The target was large ribosomal subunit protein uL29 from Candidatus Levybacteria.

Target sequence: MKKNELVDLKGKTTDELRRLLLEKREELGKLKIDLSRAKSKDVNQVRNERKDIARILTILSIKEGEQSRSRQMRDEAM

Starting nanobody, numbered sequentially along the chain: QVQLQESGGGSVQAGGSLRLSCVASGSISSINGVDWYRQAPGKQRELVAGITSGGGTVYGDFVKGRFTISRDNAKNTVYLQMDSLKPEDTAVYYCAALRRRGIISYTAYWGHGTQVTVSS

Computed backbone of the complex, before any changes:
Amino acid sequence: MKKNELVDLKGKTTDELRRLLLEKREELGKLKIDLSRAKSKDVNQVRNERKDIARILTILSIKEGEQSRSRQMRDEAM
Amino acid sequence: QVQLQESGGGSVQAGGSLRLSCVASGSISSINGVDWYRQAPGKQRELVAGITSGGGTVYGDFVKGRFTISRDNAKNTVYLQMDSLKPEDTAVYYCAALRRRGIISYTAYWGHGTQVTVSS
Repeated sequence: MKKNELVDLKGKTTDELRRLLLEKREELGKLKIDLSRAKSKDVNQVRNERKDIARILTILSIKEGEQSRSRQMRDEAM
Repeated sequence: QVQLQESGGGSVQAGGSLRLSCVASGSISSINGVDWYRQAPGKQRELVAGITSGGGTVYGDFVKGRFTISRDNAKNTVYLQMDSLKPEDTAVYYCAALRRRGIISYTAYWGHGTQVTVSS
């Protein structure tokens, strides 16, 4: 993943990240099927997709934590 | 290279329904998915719904089950069925076709937008 792509990813909303994650998970599923059927021998492609999914999940978790913390702070200020 | 045309917008009263259509033409064989976005005056453009190349769907949190995205591949058309419309749904609705450019990068092709106005 390039630095520009990582910066762009961090600028996305949680809904946009979930949209991207769904596409990447579908792509990973296809790569796994191709590998198991010997249509592909490129195990690095699967590994790289898993890394990218993990990065998206990390950013999503951070943003969701910020949303939850902001909501909790508002509630506790009463 | 990819042309998108939205239709189906208009004015309805709160609680009403509209069905938006997005017809794609041009070099569409490389499109990885189609999304609907909306933009109200003074607000940032936000994701309403998306449908992936594999047929998976996602919705913005504000949708709360009121909208349904679907696809008719024979007509190269993606639909957004909008039910239980609220005045806050008033916006210009855009479809966007996504073409994968890199690992996480997509080129978006945007339609011209269709106005949806919901009056109380």

All structures and binding effects described here are computed predictions that only experiments could confirm.

## Mutant 1

V58I, in CDR2, ranked about the same as the starting design and was not kept. Val58 had packed against target Arg19 and Leu22, whereas isoleucine lay against Arg18 and Arg19. The extra carbon appeared to shift the packing without improving it.

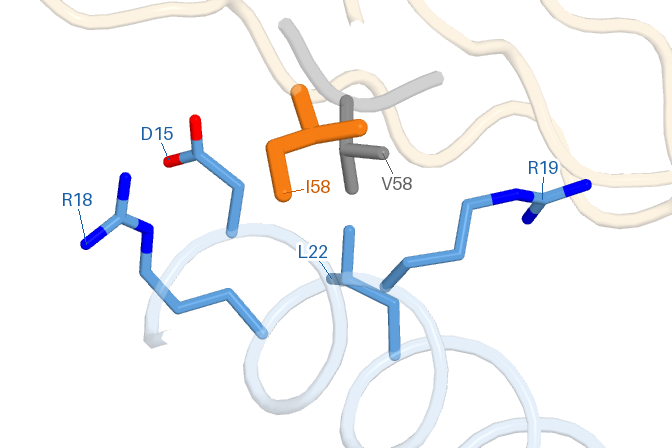
V58I beside target Asp15, Arg18, Arg19 and Leu22, with the old side chain gray, the new one orange and target residues blue. In every panel, a dashed line is a polar contact in that particular model; the text follows the consensus of the predictions, so the two can differ.

## Mutant 2

T57S, in CDR2, ranked better and became the best design so far. Both threonine and serine only grazed target Leu22, so local contacts did not explain the gain. Elsewhere, the backbone of binder Ile103 gained a hydrogen bond to target Glu5, and binder Arg100 lost a salt bridge to target Glu49.

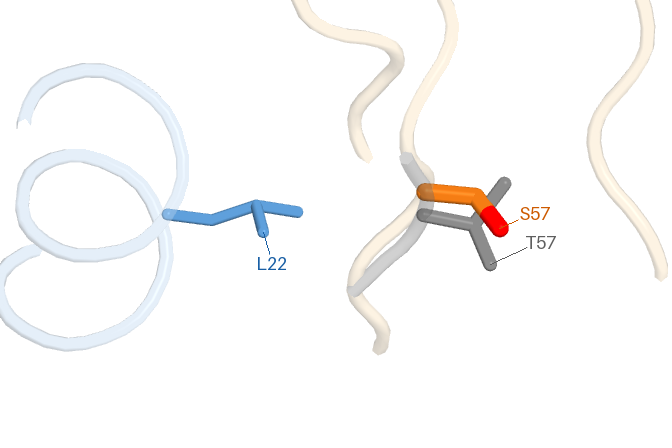
T57S beside target Leu22.

## Mutant 3

T52E, in CDR2, ranked far worse, and no reliable binding pose was predicted. Thr52 had packed against target Leu22, Glu23 and Glu26 and hydrogen-bonded to Glu26. A longer, negatively charged side chain was probably repelled by the two glutamates.

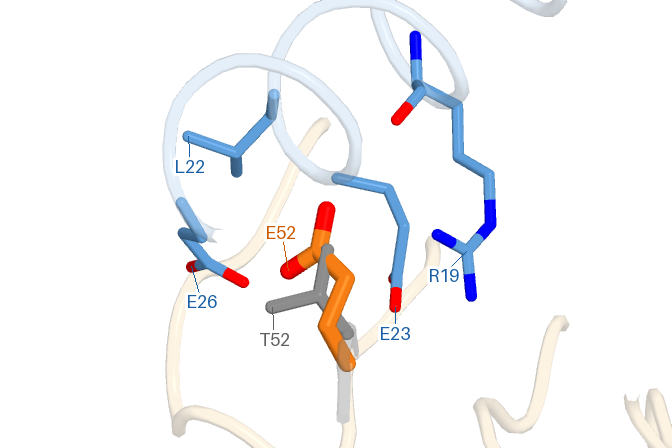
T52E laid onto the earlier design's pose, near target Leu22, Glu23 and Glu26.

## Mutant 4

With L98R, in CDR3, the design ranked worse. Leu98 had made little contact with target Arg19. Arginine formed a salt bridge with target Glu23 but also pressed against Arg19, and the backbones of binder Ile51 and Asp61 lost hydrogen bonds to the target. Repulsion between the arginines may have outweighed the new bridge.

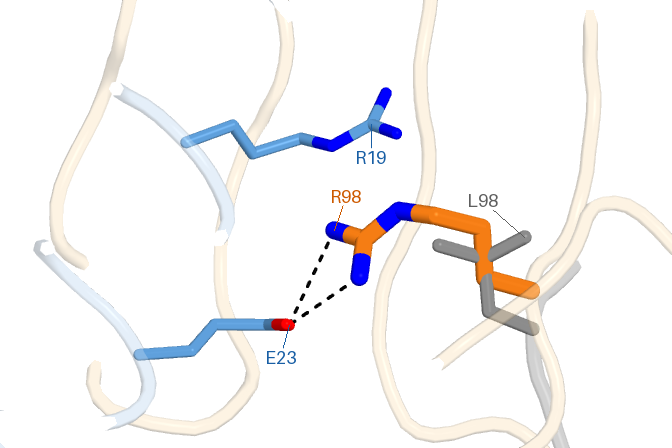
L98R with target Arg19 and Glu23.

## Mutant 5

I51L, in CDR2, ranked better and was carried forward. Both residues hydrogen-bonded to target Arg19 through the backbone, and no contact changed. Any benefit was presumably indirect, perhaps through packing within the nanobody.

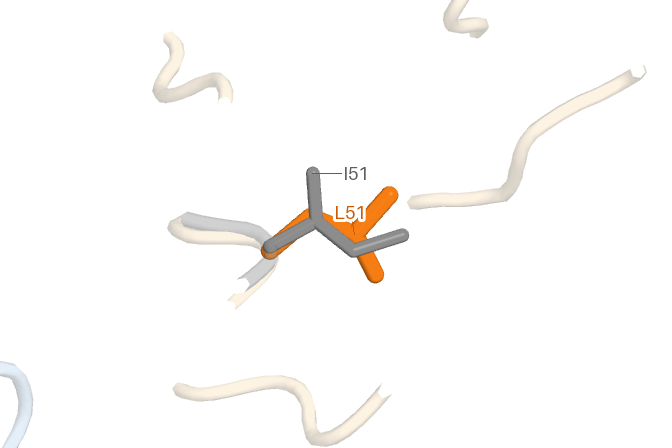
I51L, with no target residue close enough to be drawn.

## Mutant 6

V58T in CDR2 and I103V in CDR3 together ranked better, and both were kept. Thr58 still packed against target Arg19 but no longer against Leu22. Val103 gave up contact with target Met1, kept the packing on Asp52 and the backbone hydrogen bond to Glu5, and added one to Lys24. The backbone of binder Ile104 also bonded to target Glu5. These bonds may have steadied CDR3, but neither mutation could be credited alone.

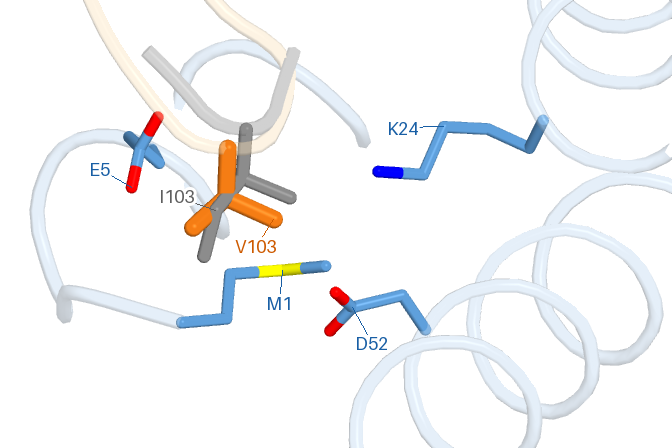
I103V with target Met1, Glu5, Lys24 and Asp52.

## Mutant 7

S105F, in CDR3, left the ranking essentially unchanged and was not adopted. Serine had hydrogen-bonded to target Glu5, whereas the phenyl ring packed against target Leu20 and Glu23. Binder Ile104 also lost its backbone bond to Glu5, so added packing seemed to be offset by lost polar contacts.

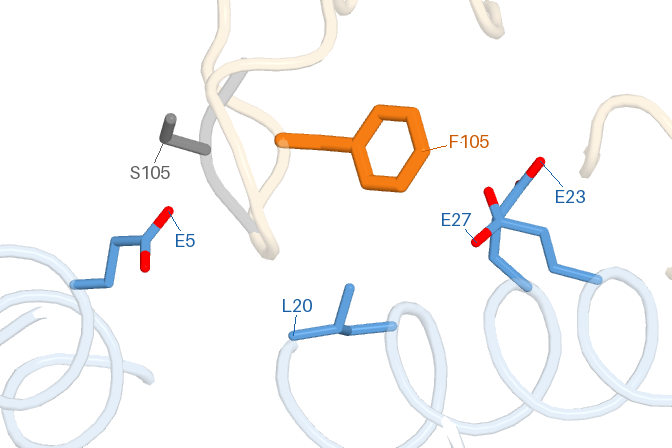
S105F with target Glu5, Leu20, Glu23 and Glu27.

## Mutant 8

The CDR2 mutation T58Q ranked far worse and yielded no credible modelled complex. Thr58 had rested against target Arg19. Valine, isoleucine and threonine were all accommodated here, suggesting that a compact, β-branched side chain suited the site better than long, flexible glutamine.

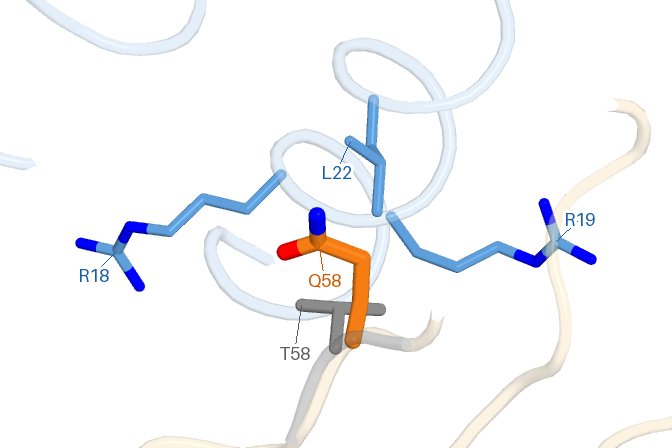
T58Q laid onto the earlier design's pose, near target Arg18, Arg19 and Leu22.

## Mutant 9

L98D with S105F, both in CDR3, ranked level with the best design so far, which was retained. Asp98 replaced a marginal contact with a salt bridge to target Arg19. Phe105 packed against target Leu20, Glu23 and Glu27, again at the cost of the hydrogen bonds from binder positions 104 and 105 to target Glu5. Complementing the arginine's charge brought no net gain in this pairing.

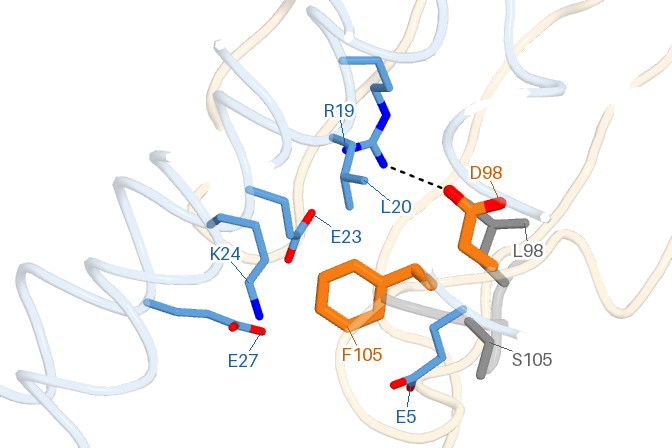
L98D and S105F with target Glu5, Arg19, Leu20, Glu23 and Glu27.

## Mutant 10

R100K, in CDR3, made no appreciable difference to the ranking, and arginine stayed. Lysine preserved both the salt bridge to target Glu27 and the proximity to like-charged target Lys24. Either basic residue appeared to serve.

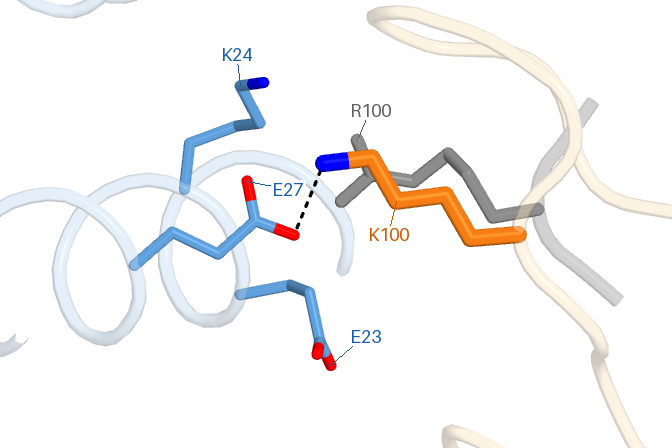
R100K with target Glu23, Lys24 and Glu27.

## Mutant 11

L51I in CDR2, with V103R and S105L in CDR3, ranked about the same and was set aside. Positions 51 and 103 kept their backbone hydrogen bonds. Arg103 added a salt bridge to target Asp52 and packing on Asn48, but approached like-charged Arg55. Leu105 exchanged serine's bond to target Glu5 for packing on Leu20 and Glu23. Gains and losses may have cancelled.

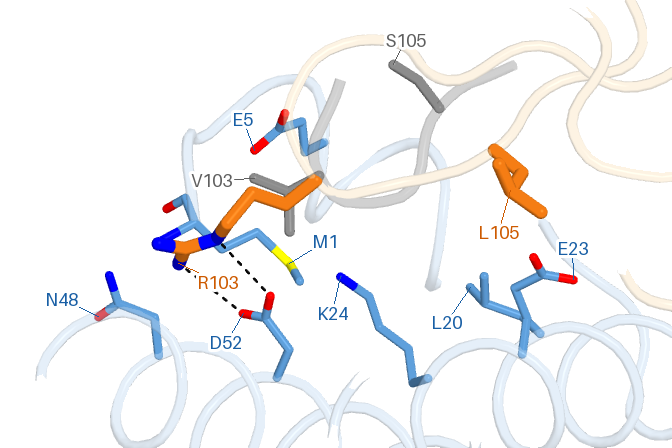
V103R and S105L with target Glu5, Leu20, Glu23, Asn48 and Asp52.

## Mutant 12

Combining L51E and T52Q in CDR2 with L98W in CDR3 ranked far worse, with no dependable pose predicted. The mutations put a charge at hydrophobic position 51, removed the threonine that bonded to target Glu26, and introduced a bulky ring near target Arg19. Any of these could have disrupted the modelled interface.

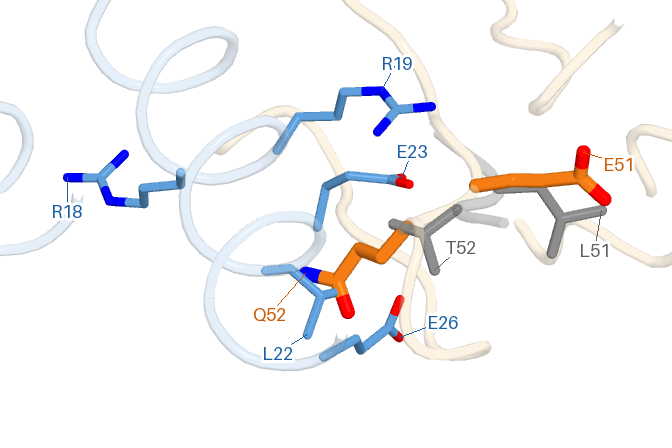
T52Q and L51E laid onto the earlier design's pose, near target Arg19, Leu22, Glu23 and Glu26.

## Mutant 13

L51F in CDR2 plus R100Y in CDR3 ranked worse. Phe51 retained the backbone bond to target Arg19. Tyr100 packed against target Leu20 but lacked arginine's salt bridge to Glu27, and binder Ile104 lost its backbone bond to target Glu5. Losing the positive charge was a plausible cause, although the ring at position 51 may have contributed.

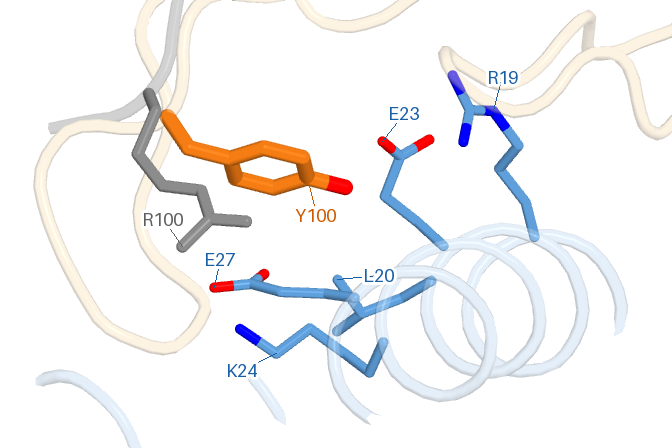
R100Y with target Leu20, Lys24 and Glu27.

## Mutant 14

D35I in CDR1 and L51A in CDR2 together ranked far worse, and the complex could not be modelled with confidence. Asp35 had packed against target Arg19 and formed a salt bridge with it, which isoleucine could not do. That loss was a likely cause, but shortening Leu51 could also have loosened the nanobody's own packing.

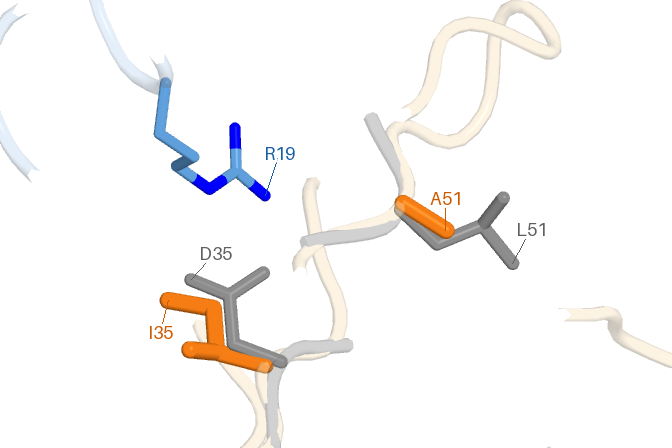
D35I and L51A laid onto the earlier design's pose, near target Arg19.

## Mutant 15

S53Y, in CDR2, ranked neither better nor worse and was not kept. Ser53 had hydrogen-bonded to target Glu23 through its side chain and backbone, whereas tyrosine made no consistent contact. Binder Arg100 and Tyr106 engaged Glu23 instead, possibly compensating.

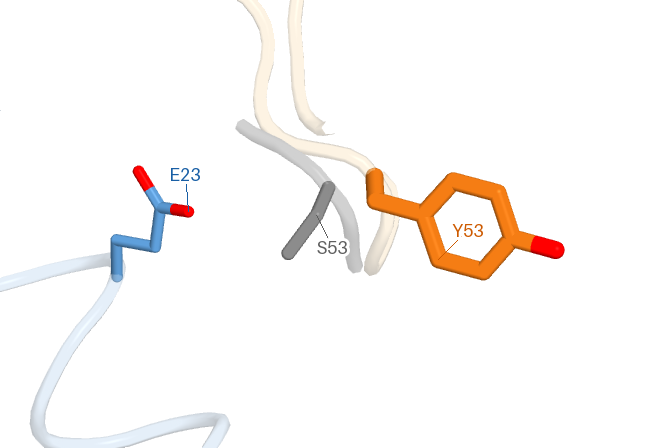
S53Y beside target Glu23.

## Mutant 16

V34M in CDR1, with L98D and I104L in CDR3, ranked better, and all three were kept. Met34, like valine, only brushed target Arg19, while Asp98 formed a salt bridge with it. Leu104 still packed against target Glu5 and Leu9, but lost contact with Met1 and Leu20 and the backbone bond to Glu5. Binder Asn32 and Arg100 replaced Ser53 as partners of target Glu23. Better charge pairing may have helped, but L98D had brought no gain alongside S105F, and no single mutation could be credited.

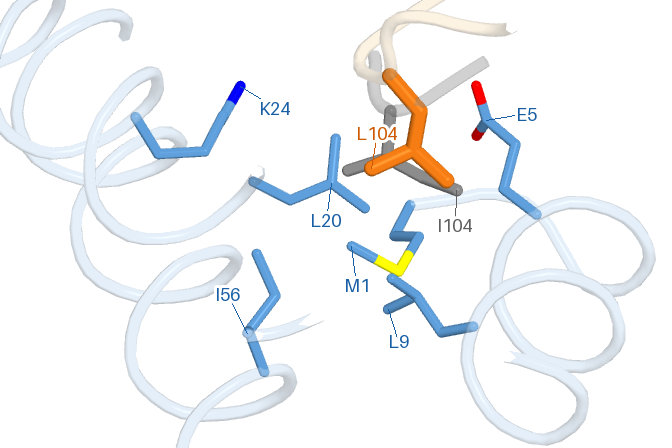
I104L with target Met1, Glu5, Leu9 and Leu20.

## Final design and target preferences

Mutant 16 was the best design overall and ranked far better than the start, with a confidently predicted interface. It carried V34M, I51L, T57S, V58T, L98D, I103V and I104L.

Final sequence: QVQLQESGGGSVQAGGSLRLSCVASGSISSINGMDWYRQAPGKQRELVAGLTSGGGSTYGDFVKGRFTISRDNAKNTVYLQMDSLKPEDTAVYYCAADRRRGVLSYTAYWGHGTQVTVSS

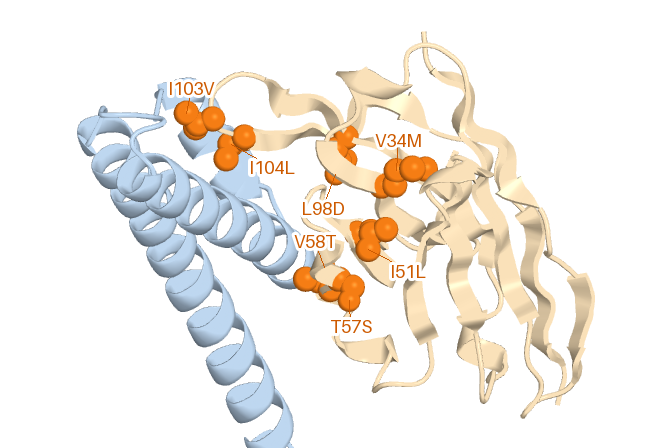
The final complex, with the target pale blue, the binder pale orange and side chains that differ from the start as orange spheres.

The predictions favored a binder that complemented the charges along the target's helix. Target Arg19 was central, pairing with binder Asp35 and Asp98 and the backbone of Leu51. Target Glu23 and Glu27 were met by a basic residue at binder position 100, and target Glu26 by Thr52 and the backbones of Gly54 and Gly56. From the framework, Tyr37 bonded to target Glu16, Asp61 paired with target Arg18, and Leu47 packed alongside, although none of these was varied.

The favored side chains were leucine at binder position 51, small hydroxyl-bearing residues at 52 and 57, and a β-branched residue at 58. In CDR3, position 103 supplied backbone hydrogen bonds to target Glu5 and Lys24, and an aliphatic residue at 104 covered target Leu9. Larger side chains at 53 and 105 were tolerated without evident benefit.

The predictions argued against glutamate at 52, glutamine at 58 and positive charge at 98. Less certainly, because these mutations came in combinations, they also disfavored removing the charge at 35 or 100 and placing charged, very small or aromatic residues at 51.